The target is DNA polymerase III subunit chi from a Xanthomonadales bacterium.

Target sequence: MTAECQVDFYLLRNAALEVRQFACRLAAMAWERGHRVAMLVESEQAAEELDRLLWDFPPGRFIPHEAGPDGAAAPVWIASAASLKEGDVVINLSPQPVAEPSRFRRLLEIVPQVEAQRRASREKFRYYRDRGFRAEMHEISE

Starting nanobody, numbered sequentially along the chain: QVQLQESGGGLVQAGGSLRLSCAASGNKRVFKIMGWYRQAPGKEREFVAAIKRTGRTKYADSVKGRFTISRDNAKNTVYLQMNSLKPEDTAVYYCASILYGYWGQGTQVTVSS

Co-folded model of the target and the binder:
């Protein structure tokens, strides 16, 4: 079991690509490969909105998920920073970097084409790099 | 201890209807999301329908408009009303506690043409 975390930034090149919908795609891919997934959100309202999106995603199938502090046993868990525990994959949907990334094997950041959020993402990239984590960039057009 | 018991399966002609029931007992924490899956011979188990304790539902595309999942929280029972049945609906149907991976024994549904 590696102690290092691979940090991946997904740069959305299409302004029509919505961050939470793309996050659901990432969660589905990780879950299908047998990974435990945490989706980190900043508020109870954000958790509720993401829970509704995951309920309907993907069309015709069902991804087992649960929001809230008691949801850690679910294959896809919608979590807060205060309740976040170690796992396989964390998808960060909060404005802050993930503390102690080594709790995870992979950490996924999503960067939309909104300038303020791109700037915040550059700050997150520096945060992880300054702490010795390898961070990679991936451009997403579709 | 968690137990899930299906009933209501059987043989029915194409175009007909069946109603499956799933009696659940045990720790109610694990019954937040209940659902139905099915497995035809030689195939992998596939999702059919899910329902939250609050009543929100989801269906596989192949059964939308024909199947209805419902639950009675007082009786801790989940139902699957299956209408307009087709031969391709033939399978063993399993009740599930989806988040925790508990499964019933299954009930056979056979749709003749």
């Amino acid at each position: 079991m590696t102690a290092e975390c691979q940090v991946d930034f997904y740069l959305l090149r299409n302004a029509a690509l919505e961050v939470r919908q793309f996050a659901c795609r990432l969660a589905a891919m990780a879950w299908e490969r047998g990974h435990r997934v945490a989706m980190l959100v900043e508020s109870e309202q954000a958790a509720e909105e993401l829970d509704r999106l995951l309920w309907d995603f993907p069309p015709g199938r069902f991804i087992p998920h649960e929001a809230g502090p008691d949801g850690a046993a679910a294959p896809v868990w919608i979590a807060s920073a205060a309740s976040l525990k170690e796992g396989d994959v964390v998808i960060n949907l909060s404005p802050q970097p993930v503390a102690e990334p080594s709790r995870f094997r992979r950490l996924l950041e999503i960067v939309p084409q909104v300038e303020a959020q791109r700037r915040a993402s550059r700050e997150k990239f520096r945060y992880y790099r300054d702490r010795g984590f390898r961070a990679e960039m991936h451009e997403i057009s579709e | 201890q968690v137990q899930l018991q299906e009933s209501g399966g059987g043989l029915v002609q194409a175009g007909g209807s069946l109603r499956l029931s799933c009696a659940a007992s045990g720790n109610k924490r694990v019954f937040k999301i209940m659902g139905w899956y099915r497995q035809a011979p030689g195939k992998e188990r596939e999702f059919v329908a899910a329902i939250k304790r609050t009543g929100r539902t989801k269906y596989a595309d192949s059964v939308k408009g024909r199947f209805t999942i419902s639950r009675d929280n007082a009786k801790n029972t989940v139902y699957l009303q299956m209408n307009s049945l087709k031969p391709e609906d033939t399978a063993v149907y399993y009740c599930a506690s989806i988040l925790y991976g508990y499964w019933g024994q299954g009930t056979q549904v056979t749709v003749s043409s």

Every structure and binding outcome here is predicted, and none is measured.

The first mutant, A50F/T57Y, is far less likely to bind, by the model, than the starting nanobody, which remains the reference. In the binder's CDR2, Ala50 rests against target Phe62, and Thr57 makes a backbone hydrogen bond to target Trp55. The mutant cannot be placed reliably on the target, so its contacts are unknown. The added rings may crowd a close-fitting surface, but neither substitution can be blamed alone.

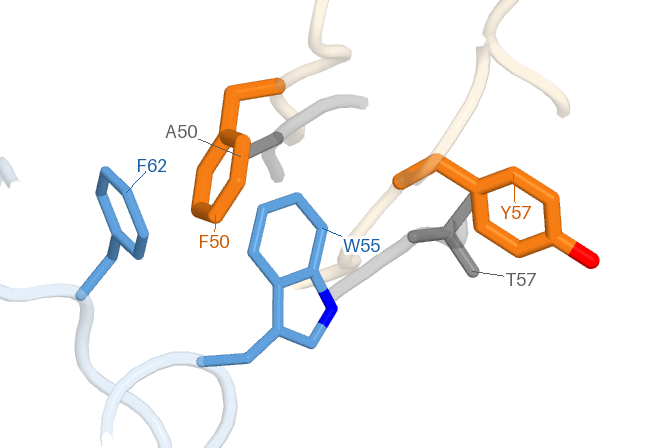
A50F/T57Y beside target Trp55 and Phe62, with old side chains in gray, new ones in orange and target residues in blue. Throughout, dashed lines are the polar contacts of just the one model drawn; only those that persist from model to model count as bonds in the text.

I33T, in CDR1, lowers the predicted likelihood of binding and is dropped. Binder Ile33 lies against target Trp55 and Phe62, and threonine touches the same rings. The partners alone do not explain the loss, though a smaller, more polar side chain plausibly covers an aromatic surface less well.

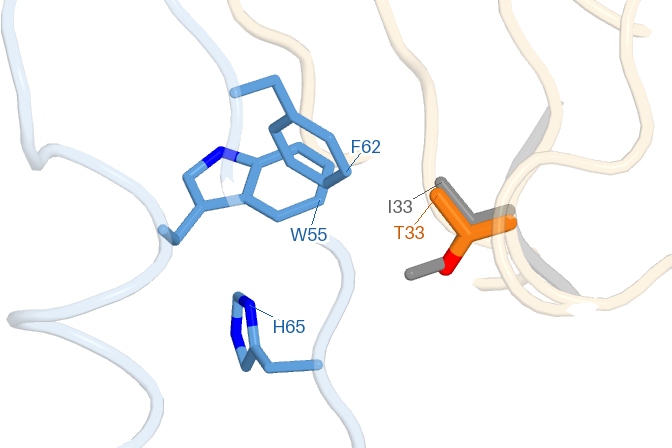
I33T with target Trp55, Phe62 and His65.

With I51L/K52R in CDR2, the nanobody is more likely to bind, by the model, and this mutant becomes the reference. Binder residue 51 only grazes target Trp55, before and after. At binder position 52, arginine preserves lysine's salt bridge to target Asp51 and its contact with Trp55. A flat guanidinium group may suit the tryptophan ring better, but the partners are unchanged and the gain belongs to the pair.

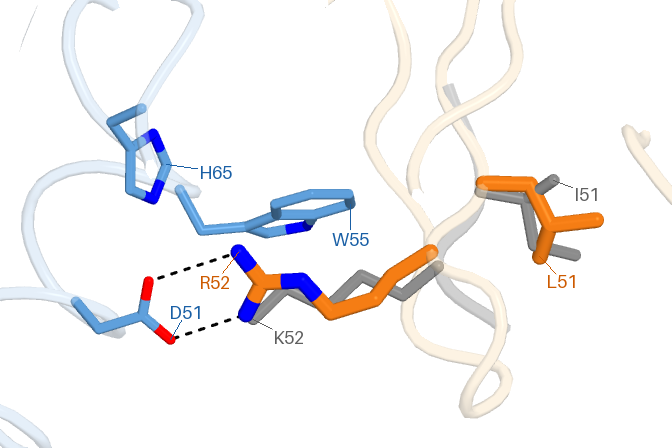
I51L/K52R with target Asp51, Trp55 and His65.

The CDR3 substitution I98F leaves predicted binding about as likely as before, and the reference stands. Binder Ile98 spans target Phe62 and Pro64, whereas phenylalanine meets only Phe62. The larger ring may make up at one partner what it gives up at the other.

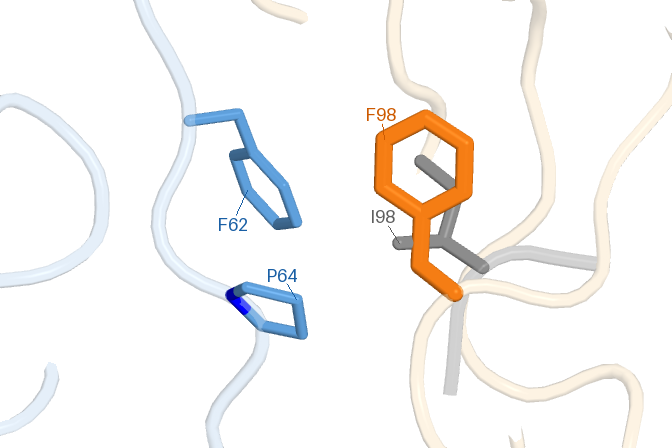
I98F with target Phe62 and Pro64.

L51I/L99P is less likely to bind, by the model, and is set aside. The restored binder Ile51 still only brushes target Trp55. In CDR3, Leu99 lies along target Pro64, His65 and Glu66; proline trades Glu66 for Ala74, while binder Tyr100 gains contact with target Ala73. Proline's restricted backbone may reshape the loop unfavorably, although the reversion at position 51 could also contribute.

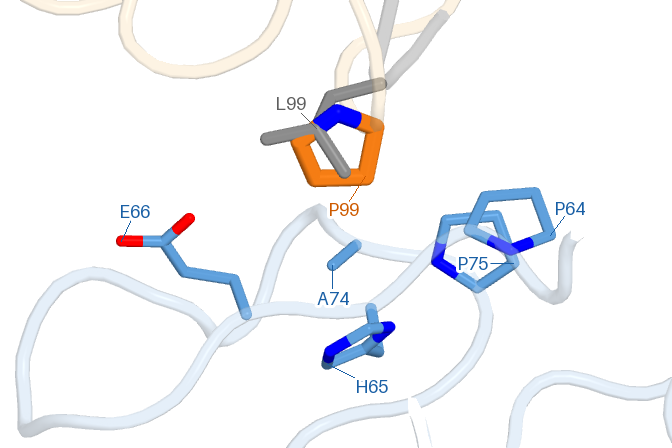
L99P with target Pro64, His65, Glu66, Ala74 and Pro75.

For I33T/L99A, the modelled chance of binding is essentially unchanged, and neither substitution is kept. Binder Thr33 stays against target Trp55 and Phe62 and now forms a hydrogen bond to Glu66. Binder Ala99 loses target Pro64 and His65 but retains Glu66, while binder Tyr100 bonds to the backbone of target Asp70 and leans on Ala73. Since I33T alone is unfavorable, the smaller residue at 99 may permit a rearrangement in which new polar contacts repay lost packing.

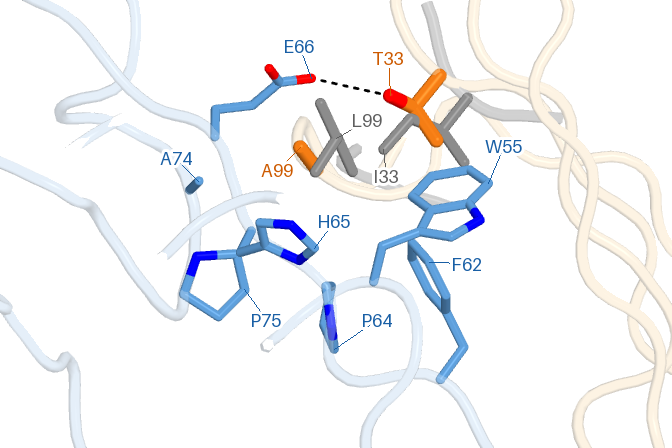
I33T/L99A with target residues including Trp55, Phe62, Pro64, His65 and Glu66.

R52D makes the nanobody more likely to bind, by the model, and is carried forward with Leu51 as the new reference. Binder Asp52 still touches target Trp55 but gives up the salt bridge to target Asp51, which would ordinarily be a cost. A neighbor offers a possible explanation. In the starting nanobody, binder Arg56 pairs with target Asp56 and sits near the like charge of target Arg52; in the new reference, it pairs with target Asp51. Removing the positive charge at binder position 52 may favor this arrangement by easing competition for that carboxylate.

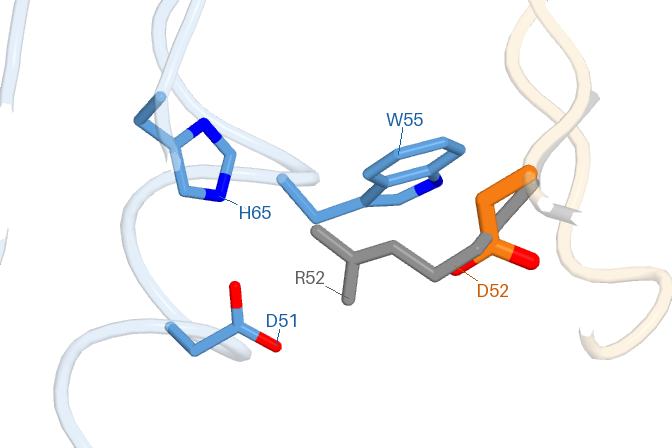
R52D with target Asp51, Trp55 and His65.

Another CDR2 charge reversal, K58E, makes predicted binding far less likely, so lysine stays. Binder Lys58 donates hydrogen bonds to the target backbone at Trp55, Pro58 and Arg61 while lying against Trp55 and Asp56. Glutamate keeps that packing, adds target Phe62 and bonds to the backbone of Gly60, but the original hydrogen bonds disappear. The likely reason is that backbone carbonyl oxygens welcome an ammonium group, whereas a carboxylate cannot donate to them and may also be repelled by target Asp56.

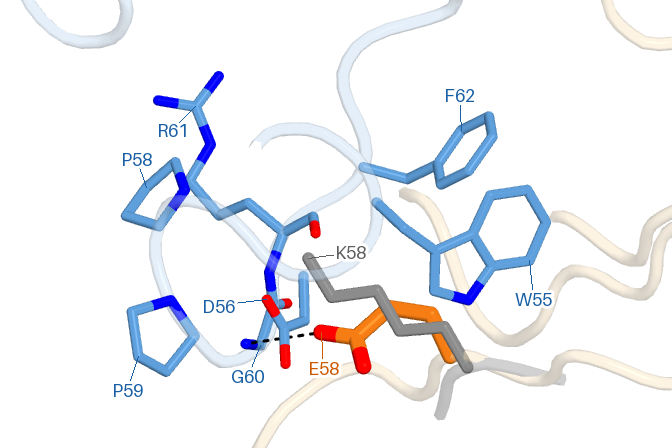
K58E with target residues including Trp55, Asp56, Pro58, Gly60 and Arg61.

By the model, R56Y/I98L is much less likely to bind, and it is discarded. Binder Tyr56 keeps arginine's contact with target Trp55 but loses the salt bridge to Asp51. Binder Leu98 holds target Phe62 and releases Pro64. Binder Arg29 gains a salt bridge to target Glu66 and both packs against Asp70 and bonds to its backbone, without rescuing the mutant. The missing charge at position 56 is a plausible cause, though this pair does not isolate it.

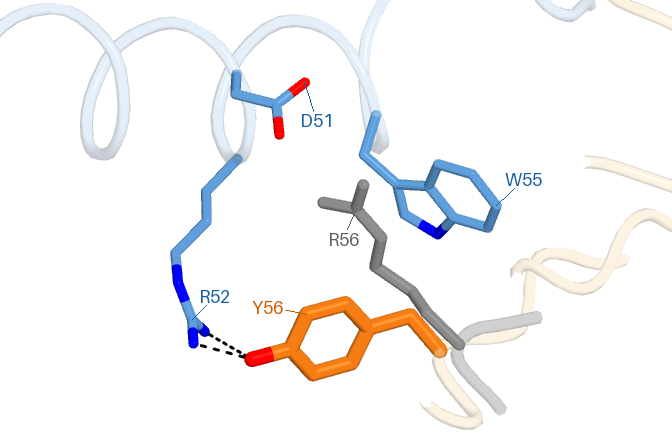
R56Y with target Asp51, Arg52 and Trp55.

The single substitution R56K sharply reduces the computed likelihood of binding, and the reference is retained. Lysine remains against target Trp55, yet forms no salt bridge to target Asp51. Positive charge alone therefore seems insufficient: arginine's longer reach and forked hydrogen-bonding group may be needed to engage the ring and the carboxylate together.

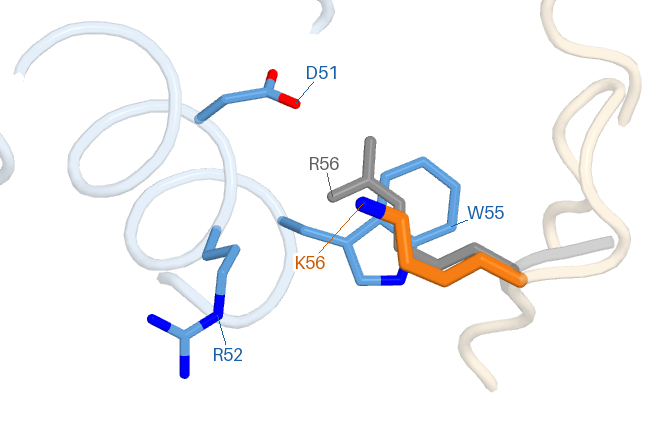
R56K with target Asp51, Arg52 and Trp55.

I98M is about as likely to bind as the reference, by the model, and is not adopted. Methionine keeps target Phe62 but loses Pro64, and neighboring binder Leu99 no longer touches target Glu66. Together with I98F, this suggests that position 98 accepts different hydrophobic shapes that still reach target Phe62.

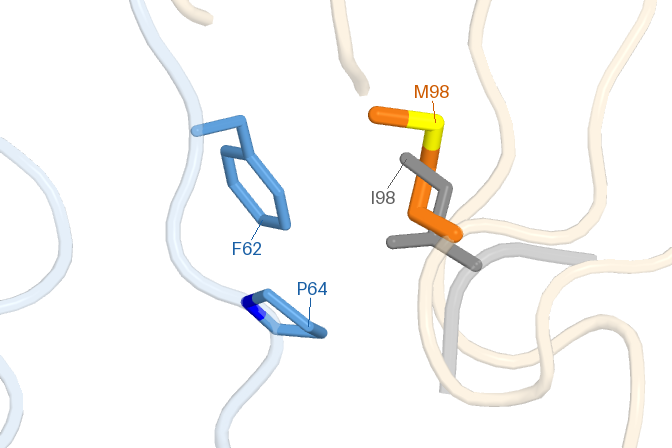
I98M with target Phe62 and Pro64.

Predicted binding becomes far less likely with I33V/L99Y, which is not carried forward. Binder Val33 retains target Trp55 and Phe62. Binder Tyr99 keeps leucine's partners, target Pro64, His65 and Glu66, and adds Ala74 and a hydrogen bond to the His65 backbone. These contacts do not account for the decline. Thinner packing at 33 or excess bulk at 99 could each be responsible.

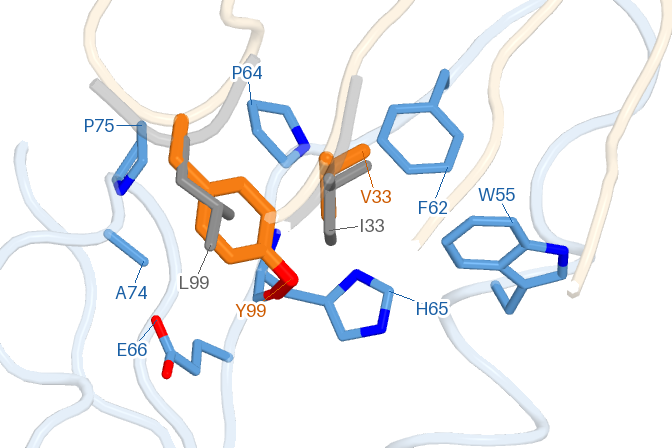
I33V/L99Y with target residues including Trp55, Phe62, His65 and Ala74.

The R56V mutant is far less likely to bind, by the model, so arginine remains. Valine still meets target Trp55, but is short and uncharged and cannot pair with target Asp51. Tyrosine, lysine and valine all preserve the ring contact and lose the salt bridge, which points to that bridge as arginine's distinctive contribution.

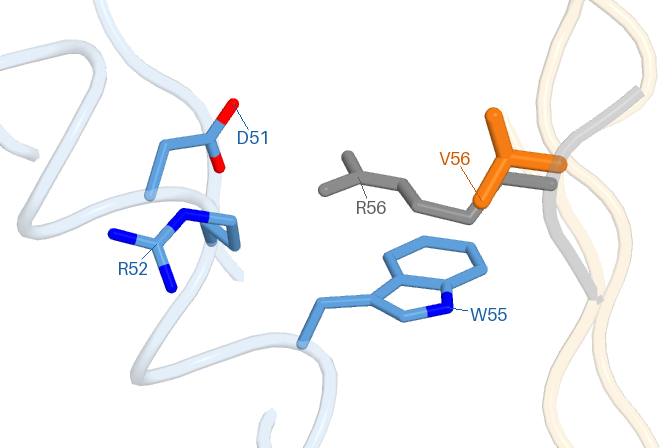
R56V with target Asp51, Arg52 and Trp55.

L99V/Y100F makes no appreciable difference to the predicted likelihood of binding, and the reference holds. Binder Val99 leaves target Pro64, His65 and Glu66 for Ala74. Binder Tyr100 only skims target Glu66 and Ala73, and phenylalanine has no consistent partner. The exact contacts of this part of CDR3 appear to be negotiable.

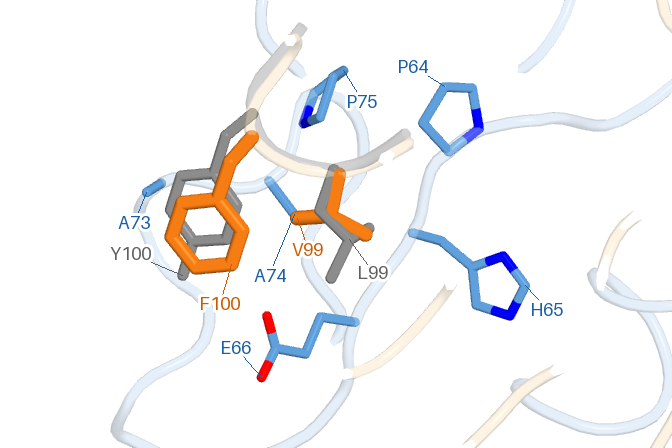
L99V/Y100F with target residues including Pro64, His65, Glu66, Ala73 and Ala74.

D52N/T57Y leaves the nanobody much less likely to bind, by the model, and is dropped. Binder Asn52 touches target Trp55 as aspartate does, and binder Tyr57 retains the backbone hydrogen bond to it. Binder Arg29 also gains a bond to the backbone of target Asp70, so the contacts offer no clear cause. T57Y is shared with the first mutant and is thus suspect, but it is never tested alone, and the lost charge at 52 may matter too.

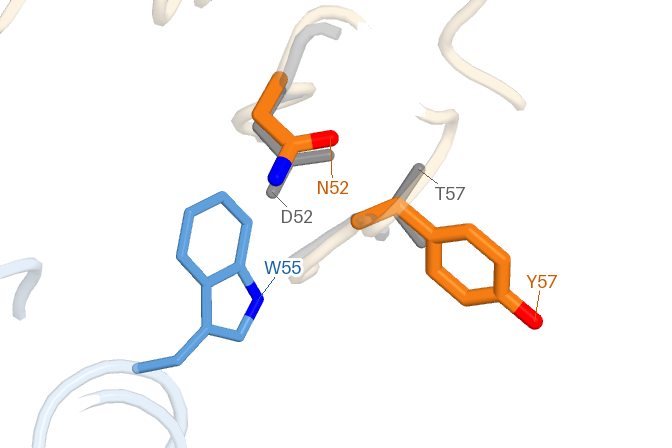
D52N/T57Y with target Trp55.

With R56I/Y59K, modelled binding is far less likely, and the reference is unchanged. Before substitution, binder Arg56 engages target Asp51 and Trp55, while binder Tyr59 scarcely reaches target Gly60. No dependable arrangement emerges for the mutant complex. Isoleucine cannot form the salt bridge, consistent with the other losses at position 56, although an effect of Lys59 cannot be excluded.

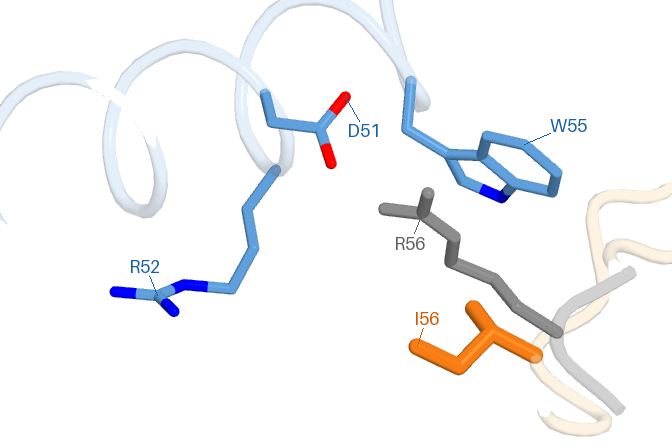
R56I with target Asp51, Arg52 and Trp55.

The best design overall is the reference established by R52D, which differs from the start by I51L/K52D. It is far more likely to bind than the starting nanobody, by the model, and its interface is predicted with moderate confidence.

Final sequence: QVQLQESGGGLVQAGGSLRLSCAASGNKRVFKIMGWYRQAPGKEREFVAALDRTGRTKYADSVKGRFTISRDNAKNTVYLQMNSLKPEDTAVYYCASILYGYWGQGTQVTVSS

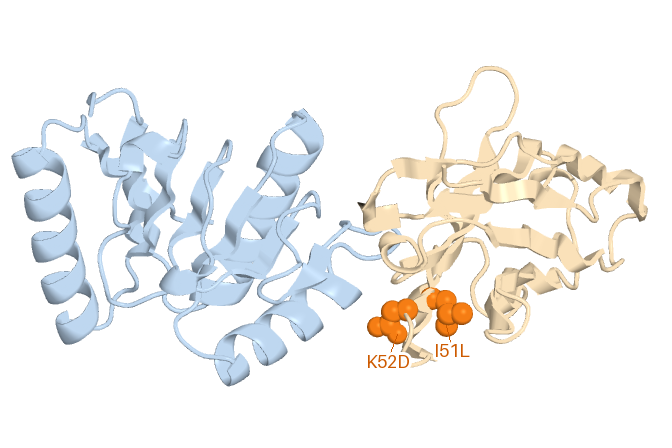
The final complex, with the target in pale blue, the binder in pale orange and the I51L/K52D side chains as orange spheres.

The predictions favor a binder that covers target Trp55 and Phe62 with nonpolar surface and places precise polar contacts alongside. The clearest preferences lie in CDR2: arginine at 56, lying against target Trp55 while pairing with Asp51, and lysine at 58, donating hydrogen bonds to the target backbone at Trp55, Pro58 and Arg61. With leucine at binder position 51, aspartate is preferred to arginine at 52, perhaps because it leaves target Asp51 to binder Arg56. Binder Ile33, Phe47 and Ala50 cover the aromatic patch, and Thr57 supplies a backbone hydrogen bond. Binder Lys32 pairs with target Glu66, though neither Lys32 nor Phe47 is tested by substitution.

CDR3 is predicted to be more forgiving. Isoleucine, phenylalanine and methionine serve about equally at 98, and Leu99, which lies along target Pro64 to Glu66, can give way to alanine or valine in the combinations tried. The predictions argue against replacing binder Arg56, reversing the charge at 58 or introducing Thr33 on its own. Less certainly, because the evidence comes from paired substitutions, they also disfavor aromatic bulk at 50 and 57, valine at 33, and proline or tyrosine at 99.